Biochemist: How does a nanobody grip a surface where hydrophobic side chains lie among amides, hydroxyls and a carboxylate? It has to cover the former without stranding the latter. Our target is the BRCT domain of DNA ligase from Leptospira borgpetersenii serovar Hardjo-bovis.

Target: SDQQPFAGQSWCVTGSFENFQPRDKAMDLVVYYGGRKVSAVSSKTTHLLAGPGAGSKLEKANELGIVVYNEKQFLDLLKSLKINFKNTI

Starting nanobody: EVQLVESGGGLVQPGGSLTLSCAASGFTFSDYDMAWYRQAPGKKRELVAYILFNGGSNYMKSVKGRFTISRDNAKNSVYLQMNSLRAEDTAVYYCAASYLGALFDYWGQGTLVTVSS

Structural biologist: All structures and binding effects here are computed, so experiments might disagree. Numbering runs sequentially along each chain, without an antibody scheme. Each variant is built on and compared with the best design so far, the template.

Biochemist: What does N54Y+L100Y do to affinity?

Structural biologist: It is predicted to lower it sharply. In the template, CDR2 Asn54 hydrogen-bonds to target Asp76, and CDR3 Leu100 rests against target Ser80 and Leu81. Two tyrosines may be too bulky, but the variant cannot be placed reliably.

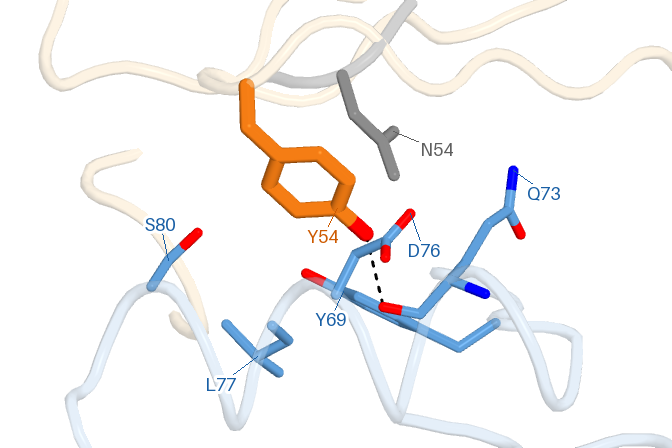
N54Y near target Gln73 and Asp76, with the old side chain gray, the new one orange and target residues blue. Throughout, dashed lines are the polar contacts of just the one model drawn; the description keeps to bonds found in a majority of the models.

Biochemist: Does G56V+L100V bind better or worse?

Structural biologist: Far worse, by prediction, with no dependable pose. CDR2 Gly56 only grazes target Gln73. Valine might strain that loop or, at 100, fall short of target Leu81.

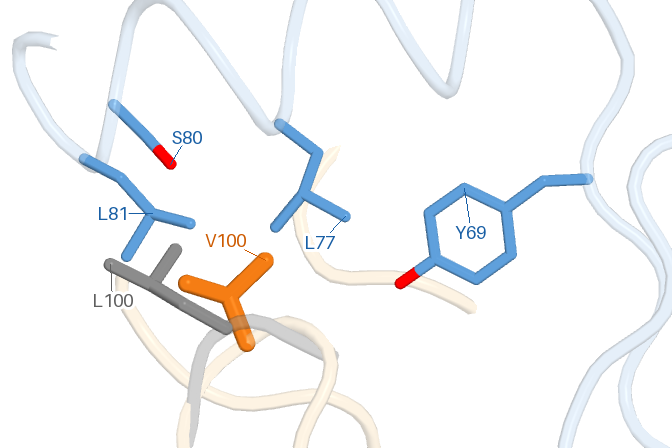
L100V near target Ser80 and Leu81.

Biochemist: Sort L52Y: stronger binder, weaker binder or no change.

Structural biologist: Much weaker, as modelled. CDR2 Leu52 lies against target Tyr69 and Gln73. A ring may not fit there, though its position is unresolved.

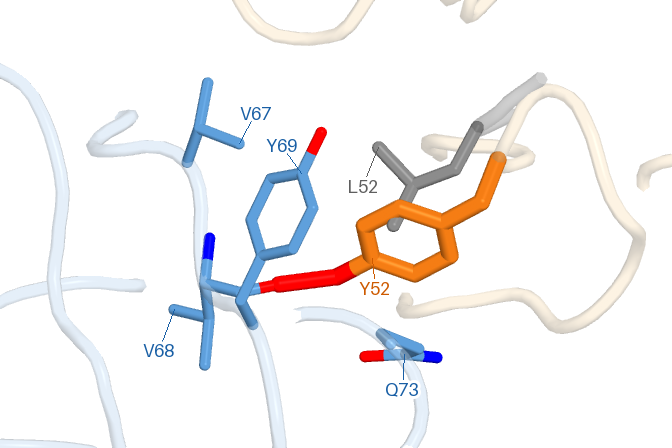
L52Y near target Tyr69 and Gln73.

Biochemist: My colleague thinks D33L+L52Q binds more poorly. Is that so?

Structural biologist: Yes, the predicted loss is large, and the binding mode uncertain. Leucine cannot keep CDR1 Asp33's hydrogen bond to target Tyr69, while glutamine makes the neighboring hydrophobic contact polar. Either could matter.

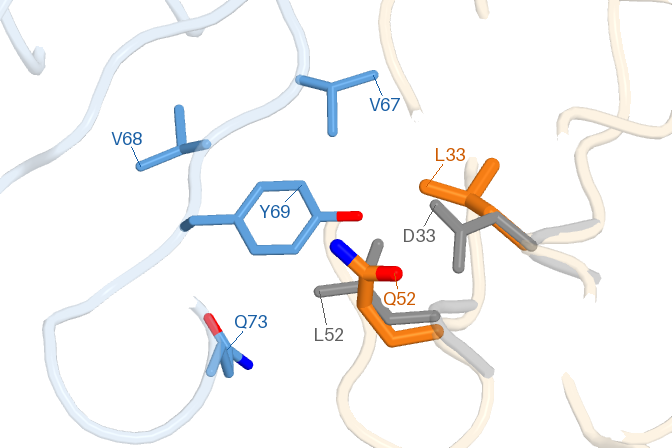
D33L+L52Q overlaid on the template's pose, near target Tyr69 and Gln73.

Biochemist: Does Y50T+F53H make the association less stable?

Structural biologist: Yes, the computed association is less stable, with no clear geometry. In CDR2, Tyr50 covers target Val67 and bonds to the backbone of target Val68, while Phe53 meets target Asp76, Leu77 and Ser80. Smaller side chains probably sacrifice some of this.

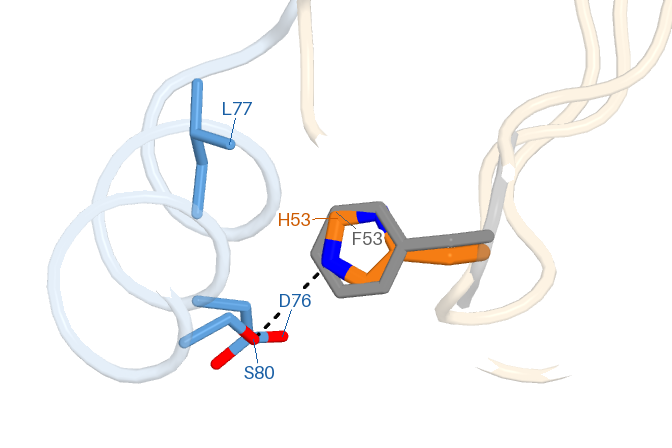
F53H near target Asp76, Leu77 and Ser80.

Biochemist: Describe the consequence of F53S.

Structural biologist: Decline, predicted to be steep. No trustworthy pose emerges, but serine presumably cannot replace a ring against the target helix.

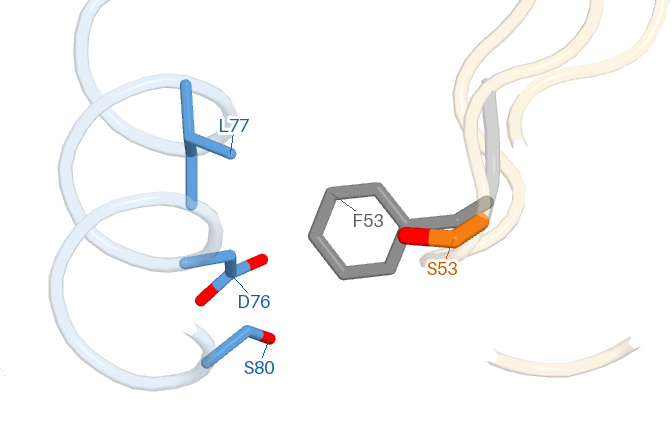
F53S near target Asp76, Leu77 and Ser80.

Biochemist: Tell me what N54L+L100M does to affinity.

Structural biologist: It raises predicted affinity greatly, making this the template. Binder Leu54 trades the hydrogen bond to target Asp76 for packing, while binder Phe53 loses that neighbor. Binder Met100 reaches target Leu77 as well as Ser80 and Leu81. Its flexible chain may suit those leucines, though either substitution could drive the gain.

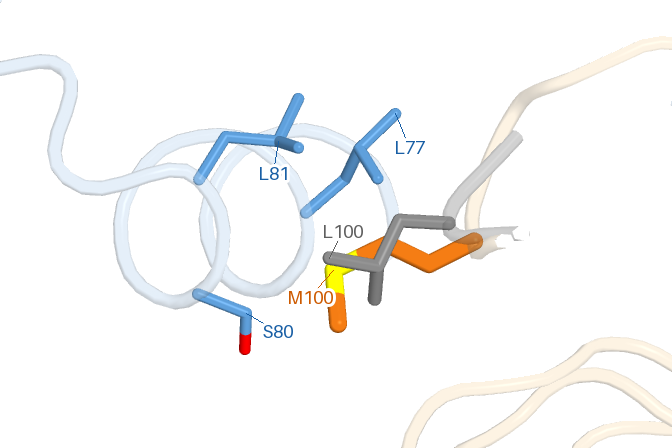
L100M near target Leu77, Ser80 and Leu81.

Biochemist: Is binding better or worse with A102L+L103I+F104S?

Structural biologist: It is expected to be far worse. In CDR3, Ala102 brushes target Gln9 and His47, Leu103 sits against target Gln9 and Thr46, and Phe104 skims target Val67. Without a credible new pose, the cause stays open.

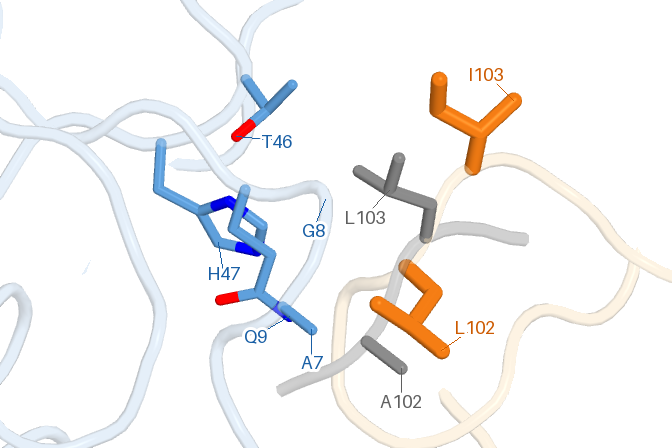
A102L+L103I near target Gln9, Thr46 and His47.

Biochemist: Where does A102G belong: stronger, weaker or unchanged?

Structural biologist: About unchanged in the prediction, so the template stays. Glycine, like alanine, only brushes target Gln9 and His47. Binder Leu103 gains target Gly8, but binder Leu52 and Met100 lose target Gln73 and Leu77, respectively.

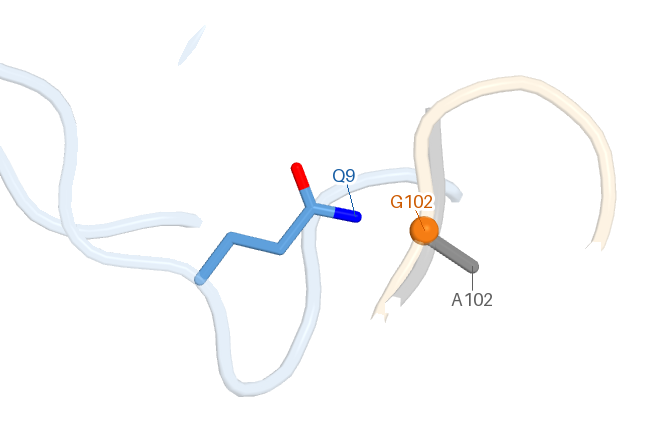
A102G near target Gln9.

Biochemist: Is F53Y a poorer binder, as my colleague suspects?

Structural biologist: No, it is predicted to bind more strongly and becomes the template. The ring still lies on target Leu77 and Ser80, and adds hydrogen bonds to that serine and the target backbone at Asp76 and Leu77. The hydroxyl seems to supply polar contacts without costing packing.

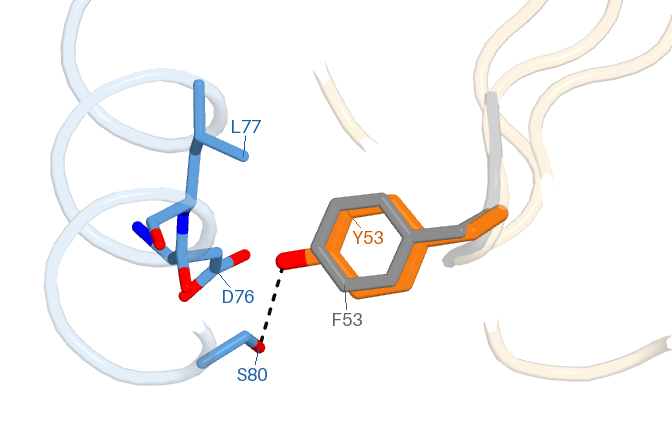
F53Y near target Asp76, Leu77 and Ser80.

Biochemist: Does M100I destabilize the complex?

Structural biologist: Yes, greatly, as modelled. Isoleucine keeps target Ser80 but loses Leu77 and Leu81, probably because it is shorter and branched. Binder Asp33 regains its starting bond to target Tyr69, evidently too little to compensate.

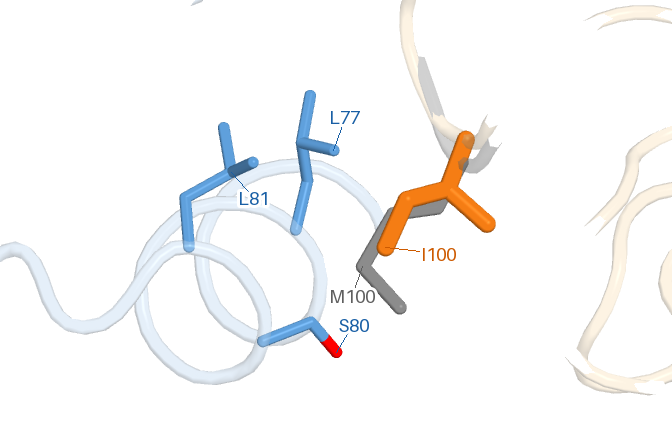
M100I near target Leu77, Ser80 and Leu81.

Biochemist: A verdict on N58H?

Structural biologist: Decline, and a large one by computation. Both asparagine and histidine at this CDR2 position hydrogen-bond to target Asn62, so the contacts do not explain it.

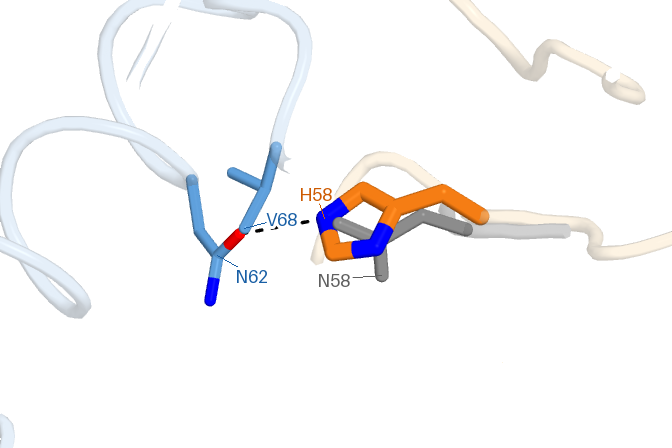
N58H near target Asn62 and Val68.

Biochemist: How does M100L+A102G affect affinity?

Structural biologist: Predicted affinity falls sharply. Binder Leu100 holds target Leu81 but loses Leu77 and Ser80, although the binder's Asp33 bond returns. Binder Gly102 remains marginal, and since A102G alone is neutral on an earlier template, I suspect the leucine.

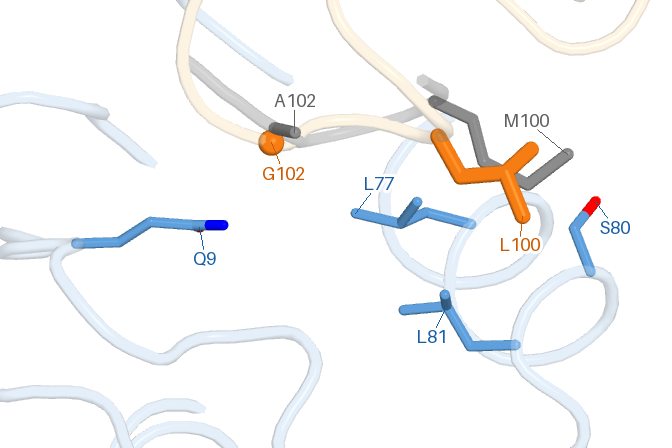
M100L+A102G near target Gln9, Leu77, Ser80 and Leu81.

Biochemist: Does L52I+G56P leave binding better or worse?

Structural biologist: Far worse, as computed, with no settled pose. Isoleucine's branching may disturb packing against target Tyr69 and Gln73, or proline may distort CDR2.

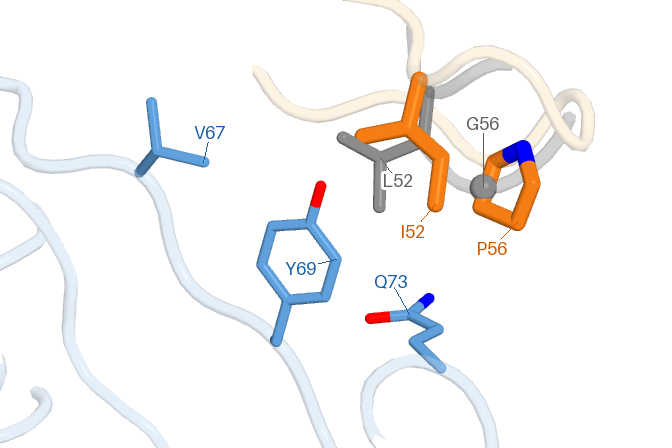
L52I+G56P near target Tyr69 and Gln73.

Biochemist: Classify Y53H+L54G+G101A: stronger, weaker or no change.

Structural biologist: Much weaker, by prediction. Binder His53 loses tyrosine's hydrogen bonds and most packing, Gly54 makes no lasting contact, and Leu103 leaves target Gln9. Binder Ala101 keeps backbone bonds to target Gln9 and His47 and adds packing against target Tyr69 and Leu77, and the binder's Asp33 bond returns. The CDR2 losses may outweigh these gains.

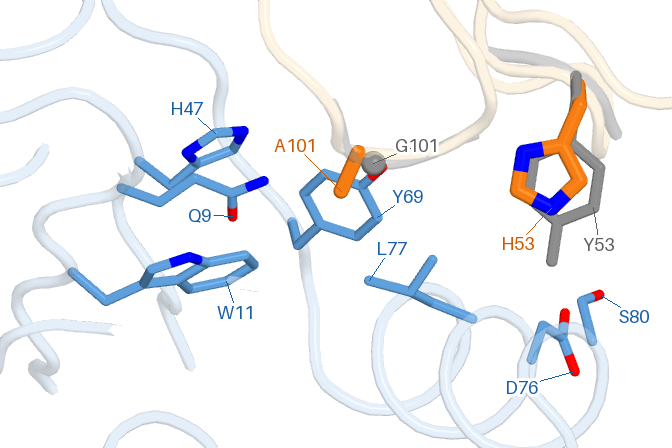
Y53H+G101A near target Gln9, His47, Tyr69 and Leu77.

Biochemist: My colleague expects L54D+S98A+A102G to bind more poorly. Do you?

Structural biologist: No, modelled binding is stronger, and this becomes the template. Binder residue 54 switches from target Asp76 to packing and hydrogen bonding with target Gln73. Binder Gly102's backbone bonds to target His47, while position 98 has no steady contact before or after. Binder Asp33 bonds to target Tyr69 again. Binder Tyr53 settles against target Tyr69 and Gln73, giving up its bonds to target Ser80 and the Asp76 backbone, and binder Leu52 leaves target Gln73. No single substitution can take the credit.

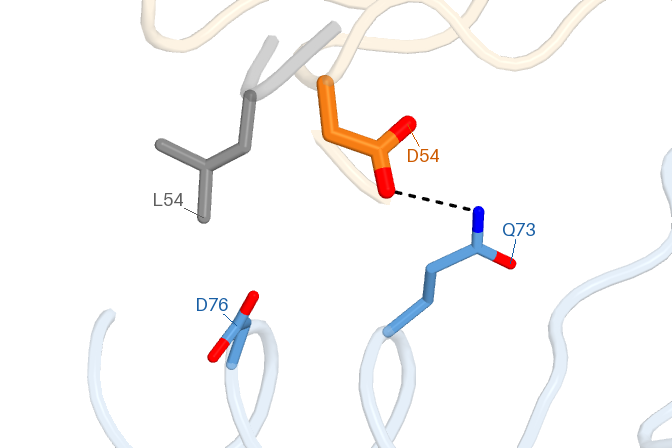
L54D near target Gln73 and Asp76.

Biochemist: Does Y99R+G101Y make the association less stable?

Structural biologist: Yes, far less stable in the prediction. Binder Arg99 loses tyrosine's packing and hydrogen bond with target Ser80. Binder Tyr101 reaches target Pro5, Leu77 and Leu81, but of glycine's backbone bonds to target Gln9, His47 and Tyr69, only the first survives. Binder Met100 gains a backbone bond to target Tyr69, while binder Tyr53 and Leu103 lose some packing, suggesting displaced loops.

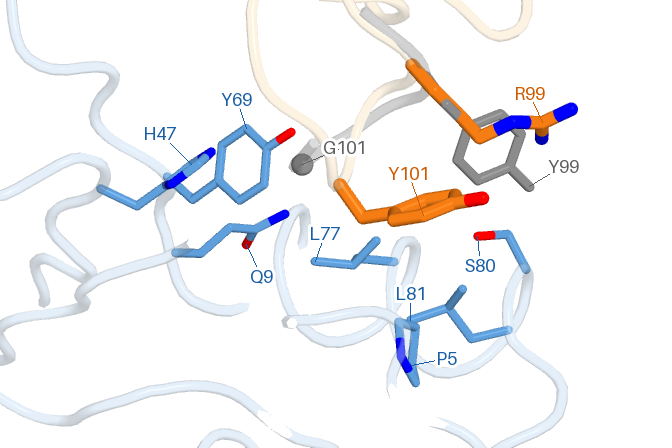
Y99R+G101Y near target Gln9, His47, Tyr69 and Ser80.

Biochemist: Which design is best overall?

Structural biologist: The one carrying F53Y+N54D+S98A+L100M+A102G. It is predicted to bind far better than the start, with a confidently modelled interface.

Its sequence: EVQLVESGGGLVQPGGSLTLSCAASGFTFSDYDMAWYRQAPGKKRELVAYILYDGGSNYMKSVKGRFTISRDNAKNSVYLQMNSLRAEDTAVYYCAAAYMGGLFDYWGQGTLVTVSS

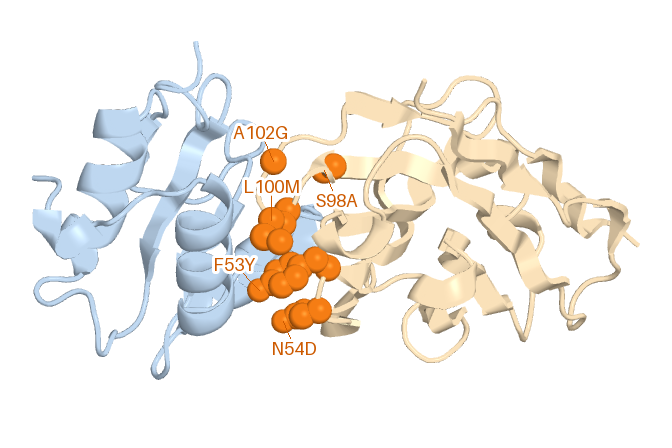
The final complex, with the target pale blue, the binder pale orange and side chains differing from the start as orange spheres.

Biochemist: So what does this target want?

Structural biologist: Against the target helix, the predictions favor tyrosine at binder position 53, combining packing with a hydrogen bond to target Asp76, and flexible methionine at 100, lying on target Leu77 and Ser80. Binder Asp54 pairs with target Gln73, though leucine also appears there in an improved variant, and binder Tyr99 engages target Ser80.

Along the target's strands, the favored design uses glycines at 101 and 102 for backbone bonds to target Gln9, His47 and Tyr69, with binder Leu103 packed alongside. It also keeps its own Asp33 and Leu52 on target Tyr69, Tyr50 on target Val67, Asn58 on target Asn62 and framework Leu47 on target Gly65.

The predictions argue against tyrosine at binder position 52, serine at 53, histidine at 58 and isoleucine at 100. Replacing binder Gly56 or Gly101 also looks risky, although that evidence comes only from combined substitutions.